A helix-borne tyrosine stands out among the aromatic side chains at this site on bacterial alkyl hydroperoxide reductase AhpD, the target of a 112-residue nanobody. All structures here are predicted, and every outcome is inferred from them without measurement.

Target: MGNSPAALNAYLAMSGALAEGDLKPADREAVYLAVSVGNGCQYCVSAHTVIAKKAGLLEEETLAVRRFESPDAKRAALLEFVRKVIAAKGFVADAEIEAVRTAGYSSGQIAEAVGYIGLATFSNLFNHVNDTELDFPAAKELES

Starting nanobody: EVQLVESGGGLVQAGGSLRLSCVASGITFLSFLMAWYRQPPGNERDWVATIMGRFTFYADSVKGRFTVSRDNAKNTLYLQMNSLEPEDTATYYCWDHELPIWGQGTLVTVSS

Computed backbone of the complex, before any changes:
Amino acid sequence: MGNSPAALNAYLAMSGALAEGDLKPADREAVYLAVSVGNGCQYCVSAHTVIAKKAGLLEEETLAVRRFESPDAKRAALLEFVRKVIAAKGFVADAEIEAVRTAGYSSGQIAEAVGYIGLATFSNLFNHVNDTELDFPAAKELES
Amino acid sequence: EVQLVESGGGLVQAGGSLRLSCVASGITFLSFLMAWYRQPPGNERDWVATIMGRFTFYADSVKGRFTVSRDNAKNTLYLQMNSLEPEDTATYYCWDHELPIWGQGTLVTVSS
């Protein structure tokens, strides 16, 4: 069965466009990691924990981000916004948007954060769709 | 340090087969989107195949002859190359889109 090039091209185009944006790499990965936990993609959580550390998050912060928290007050506000967007399916109040702006994120960065919710969800659901036979328990870790 | 290490290249006659491996080390997983590229001598790096989740995509020049697959338990991406032609001669590279990182490459030479 032929695979859809449109699906591949859509992921690549969205990923590439967001990568050129103003949201900093550490914030991008914090959003991605938090969304992946929320969507129950344990494989994605493991992958994005590594990527988040590469983007500058300390191990302790990657654990906090999984709960939509951060020791960085600015990032914590971003993650609270993301949590509310997911929970309300985007139906957030103006005050919630203003809280993120007051924390120091531009309107463009807020739009990009919503974009990263979408990008992460794409990969999370794509993995779920074909993951039933290769799903590994969350407890599997790099221990040797 | 996360690394991608390709292996399985070598000299093979036209019509033959090879299986390339790309092992991810320093991590316990393969990323959502990984790909194989190849660089023929004196040319630019060309896309060969992509695996996104478990869905596979191929360049027209290799469709029907090459198969990309993954074994998450072994942290290994594979490229099965059948019905090889001299035009398939190249250094083959593994690419992880999500990190992003390239492997160092493995040379495939297809003799006529």

Numbering is sequential along each chain rather than by an antibody scheme. The tyrosine is target Y11. Mutations are always in the nanobody, and each variant is built on and compared with the reference, the best design so far.

## Variant 1

F29G/F55K/F57Y/E98F is expected to reduce affinity. In the starting design, F29 in CDR1 lies against target Y43, S46, A47 and V50, F55 and F57 in CDR2 meet the target's N-terminal region, and E98 in CDR3 hydrogen-bonds to target Y11. The variant has no reliable pose, leaving the cause unclear, and is discarded.

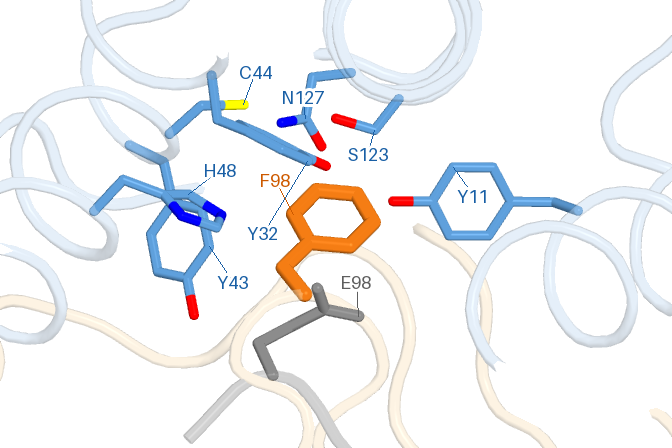
E98F near target Y11, Y32 and H48, with the old side chain gray, the new one orange and target residues blue. Throughout, dashed lines are the polar contacts of just the one model drawn; the text follows the consensus of the predictions, so the two can differ.

## Variant 2

L33V/T50Y is expected to enhance affinity and becomes the reference. In CDR1, valine keeps the contact with target Y11 but gives up L8 and L12. Tyrosine in CDR2 covers both leucines, where threonine reached only L8, and binder H97 gains a hydrogen bond to target S15. The mutations may be complementary, with the ring filling space that the smaller valine vacates.

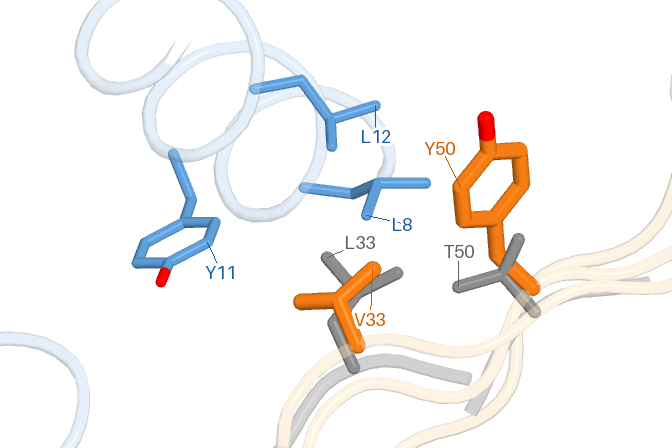
L33V/T50Y beside target L8, Y11 and L12.

## Variant 3

A large reduction in affinity is expected for F57S/H97Q, which is dropped. It removes the phenyl ring from target P5 and L8, and the imidazole that touches target L12 and bonds to S15. No dependable pose emerges to show which loss matters.

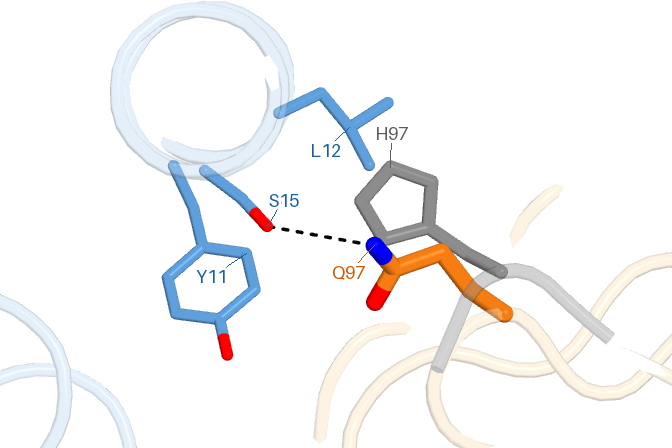
H97Q with target Y11, L12 and S15.

## Variant 4

R54K/F55G is expected to leave affinity about unchanged, so the reference stays. Lysine rests on target N130 as arginine did, while glycine only grazes target F126, where phenylalanine packed. A ring at position 55 appears dispensable.

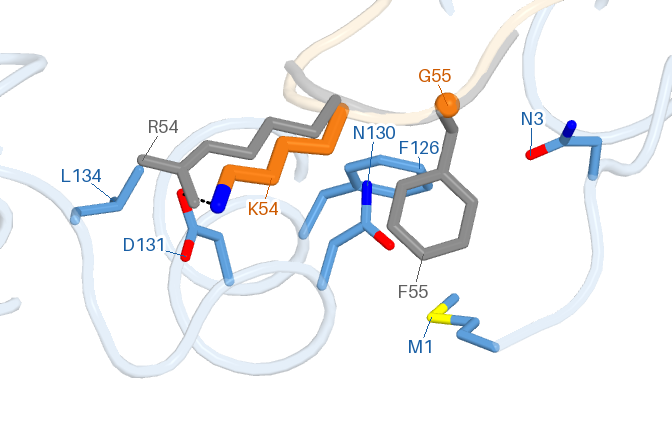
R54K/F55G near target N3, F126 and N130.

## Variant 5

F29V/F55L is expected to enhance affinity and is carried forward. Valine retains target Y43, S46 and A47 but loses V50, and leucine still meets target F126. Binder L99 regains contact with target I51. Smaller side chains may let the loops settle better, though the contacts offer no clear explanation.

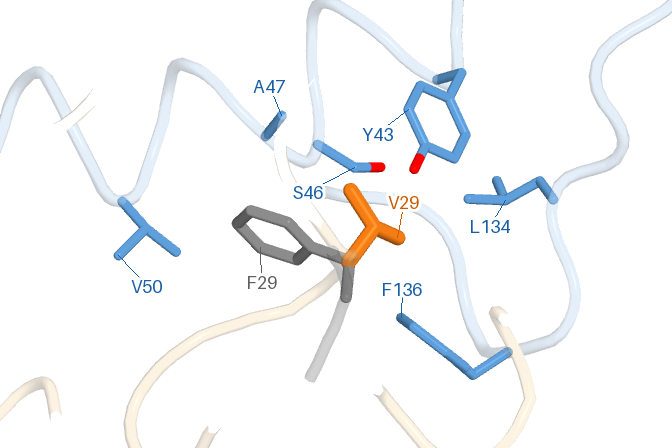
F29V facing target Y43, S46, A47 and V50.

## Variant 6

With T28S/M52L, affinity is expected to fall sharply, and neither mutation is kept. T28 only brushes the target, whereas M52 nestles among target A7, L8, Y11, F122 and F126. Branched leucine may fit that hydrophobic hollow less well than flexible methionine, but the variant cannot be placed with confidence.

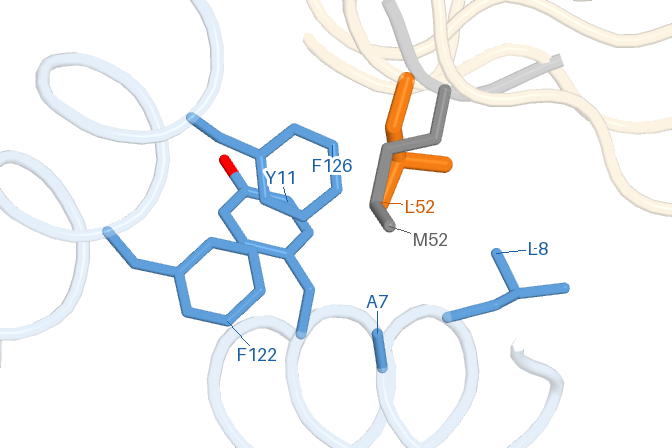
M52L among target A7, L8, Y11, F122 and F126.

## Variant 7

V29P/G53S/F57W/L99F is expected to enhance affinity, making it the new reference. Proline keeps valine's contacts. Serine packs against target F126 and hydrogen-bonds to N127, which glycine scarcely reached. Tryptophan gives up target P5 but bonds to the backbone of N3 and S4, and phenylalanine extends the contact with target I51 to V50 and K54. Any of these additions could contribute.

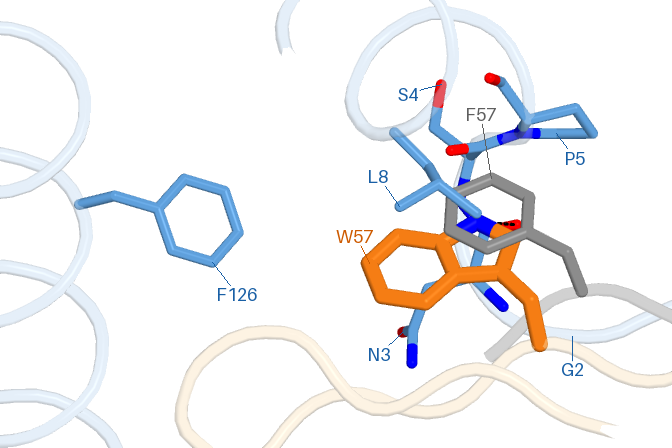
F57W beside target N3, S4, P5 and L8.

## Variant 8

Y50L/S53L/H97F is expected to reduce affinity greatly and is set aside. It takes the tyrosine off target L8 and L12 and removes the polar groups that bond to target N127 and S15. Nonpolar replacements could leave those partners unsatisfied, although the resulting pose is too uncertain to tell.

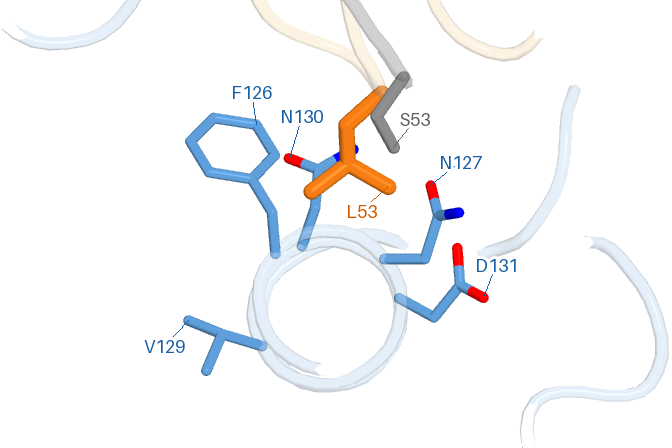
S53L, laid onto the earlier design's pose, near target F126, N127 and N130.

## Variant 9

Much lower affinity is expected from S31R/T56I, so the reference holds. Serine lay at the fringe of target Y43 and I51, and arginine finds no stable partner. Isoleucine preserves the backbone hydrogen bond to target N3. Elsewhere, binder P29 and L30 lose target Y43 and binder M52 loses Y11, suggesting that the loops shift.

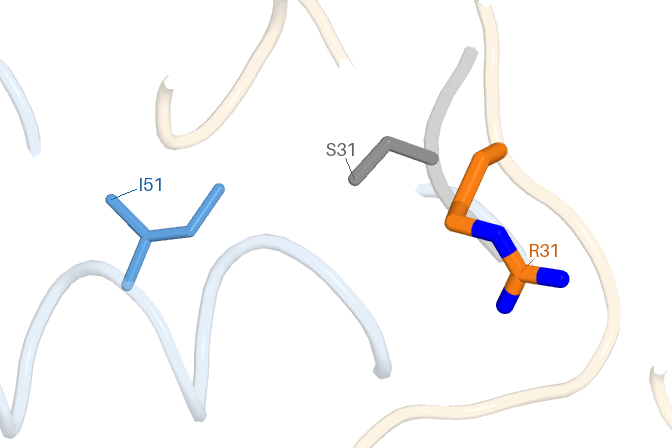
S31R near target I51.

## Variant 10

F32V/V33I is expected to cut affinity severely and is not retained. Binder F32 sits among target Y11, F122, S123, F126 and N127, with V33 also on Y11. Valine probably cannot fill the ring's pocket, but no credible pose is available, and isoleucine may share the responsibility.

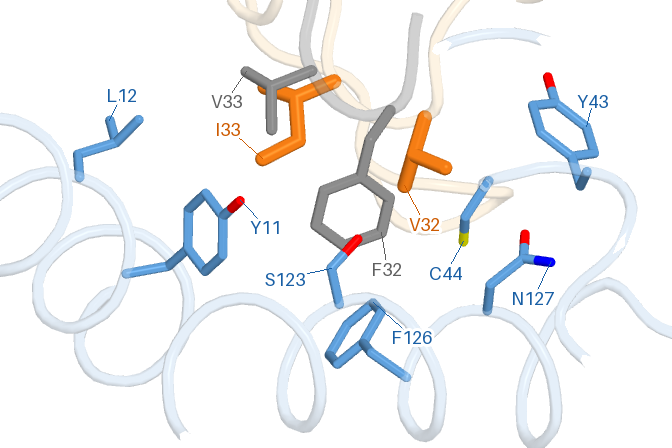
F32V/V33I with target Y11, S123, F126 and N127.

## Variant 11

For F32L/W57S, a steep drop in affinity is expected, and the reference is unchanged. Leucine holds only target S123, losing all the aromatic neighbors, while serine forfeits tryptophan's bonds to the target backbone. Binder P29 also slips off target S46 and A47, and binder S53 loses its bond to N127. An underfilled pocket may loosen the adjacent loops.

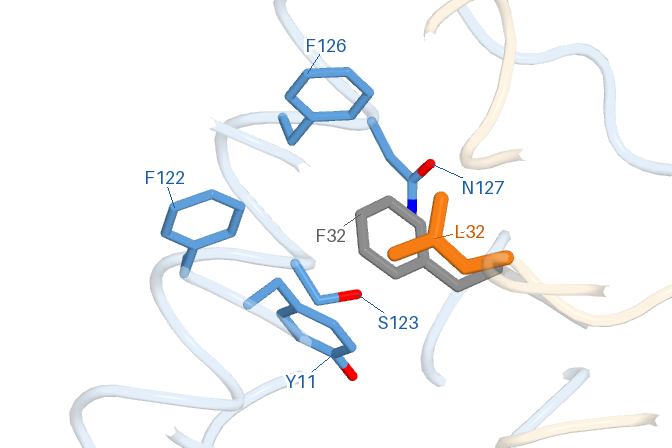
F32L among target Y11, F122, S123, F126 and N127.

## Variant 12

F32N/R54D is expected to reduce affinity substantially and is discarded. Asparagine bonds to target S123 and touches Y43, but leaves Y11, F122 and F126. One polar contact seems a poor exchange for that aromatic packing. Aspartate, like arginine, is peripheral, though it brings a negative charge near target D131.

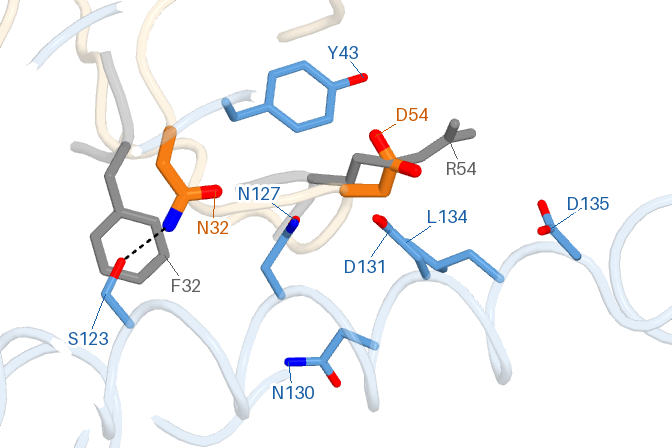
F32N/R54D near target Y43, S123, N130 and D131.

## Variant 13

Affinity is expected to decline heavily with F32W/S53G/L55Y, which is not adopted. Tryptophan keeps phenylalanine's partners and adds hydrogen bonds to target Y11, S123 and Y43. Glycine loses the bond to target N127, tyrosine leaves target N3, and binder M52 loses F122. Crowding by the indole or the loss of serine might outweigh the new bonds, but the contacts do not settle this.

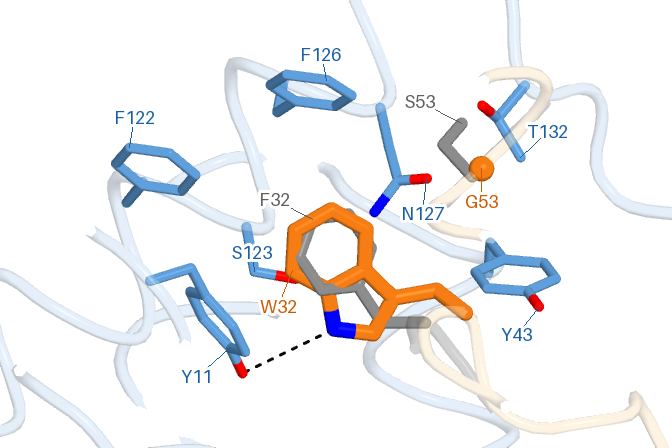
F32W/S53G with target Y11, Y43, S123, F126 and N127.

## Variant 14

H97L/E98R is expected to reduce affinity by a wide margin, leaving the reference in place. Leucine touches target Y11 and L12 but cannot bond to S15. Arginine abandons glutamate's bond to Y11 and lies against target I51, while binder F99 loses target V50. CDR3 thus gives up two polar anchors, a plausible source of the decline.

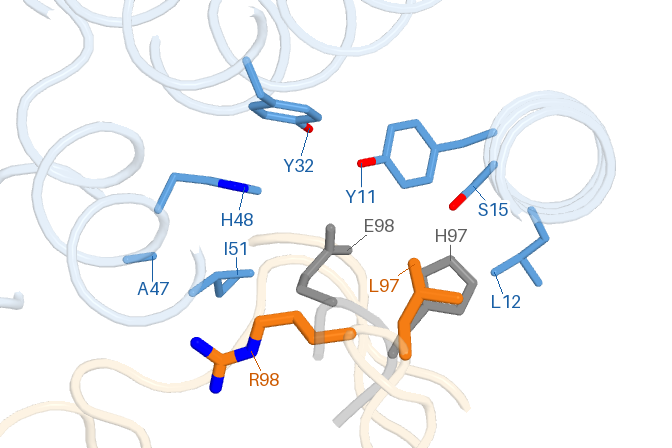
H97L/E98R near target Y11, L12, S15 and I51.

## Variant 15

Little change in affinity is expected from W57S/F99M, and it is not carried forward. Serine loses the bonds to the target backbone, and methionine keeps target I51 and K54 but not V50. Binder L55 picks up target S4 and L8, perhaps compensating. Serine's tolerance here points toward H97Q and F32L as the costlier mutations in variants 3 and 11.

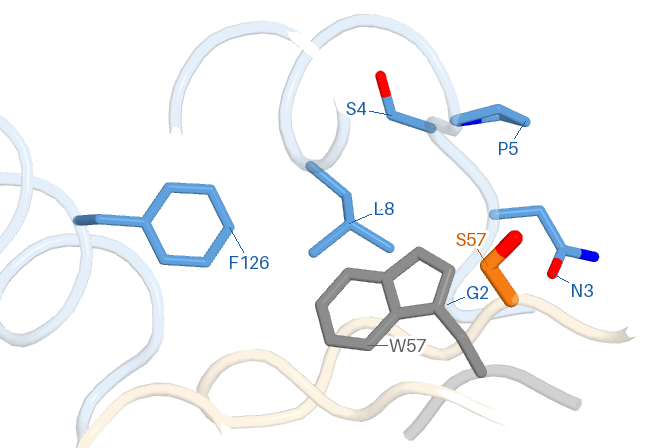
W57S beside target N3, S4, P5 and L8.

## Variant 16

W57Q/E98W is expected to have roughly the reference's affinity and does not replace it. Glutamine rests on target P5 and L8. Tryptophan leaves target Y11, bonding to E29 and packing against Y32, H48, I51 and L119, while binder F99 loses target V50 and I51. Gains and losses apparently balance, so the bond to Y11 seems replaceable.

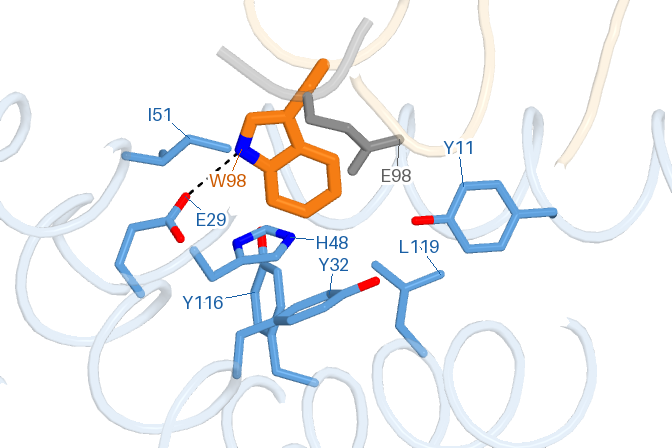
E98W among target Y11, E29, Y32, H48 and I51.

## Variant 17

R54K/L55N/W57F is expected to enhance affinity and becomes the reference. Lysine bonds to the backbone of target N130, which arginine hardly reached. Asparagine keeps leucine's contact with target F126 and adds hydrogen bonds to N3, N130 and the backbone of M1 and G2. Phenylalanine loses tryptophan's bonds but recovers target P5. The polar network is a likely contributor, although no mutation is tested alone.

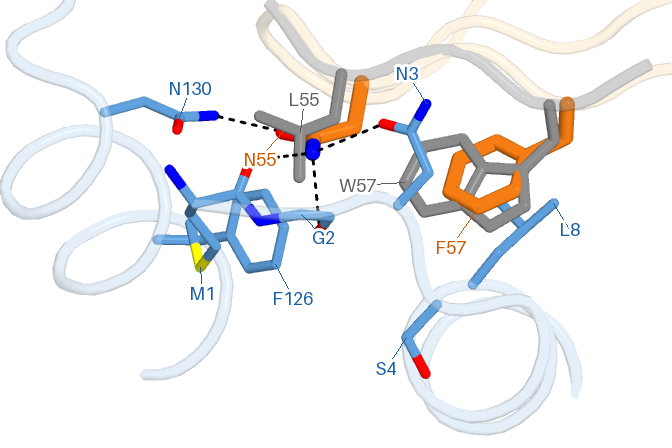
L55N/W57F with target M1, G2, N3, L8, F126 and N130.

## The final design

Variant 17 is the best overall, with a confidently modelled interface and an expected affinity far above that of the start. Its net mutations are F29P/L33V/T50Y/G53S/R54K/F55N/L99F. The framework also participates, with binder N72 bonding to target Y43 and the backbone of binder A73 to target D135.

Final nanobody: EVQLVESGGGLVQAGGSLRLSCVASGITPLSFVMAWYRQPPGNERDWVAYIMSKNTFYADSVKGRFTVSRDNAKNTLYLQMNSLEPEDTATYYCWDHEFPIWGQGTLVTVSS

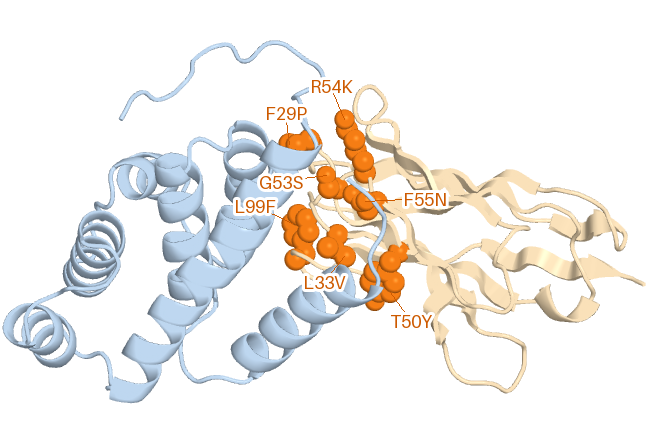
The final complex, with the target pale blue, the nanobody pale orange and side chains that differ from the start as orange spheres.

## What the target wants

The predictions favor a hydrophobic core around target Y11, F122 and F126, filled by binder F32 and M52, with V33 beside Y11 and Y50 covering L8 and L12. Around it, they favor polar side chains with specific partners: binder H97 for target S15, S53 for N127, and K54 and N55 for N130, with N55 also reaching the target's N-terminus. A compact residue at binder position 29 suits target Y43, S46 and A47, and phenylalanine at 99 spans target V50, I51 and K54. Binder positions 55, 57, 98 and 99 tolerate some variety.

The predictions argue against replacing binder F32, M52, S53 or H97, and against S31R/T56I, since every such variant is expected to reduce affinity greatly. Those changes always come with other mutations, so their individual costs remain inferences. Extra bulk or hydrogen bonds alone do not ensure a predicted gain, particularly when neighboring contacts are lost.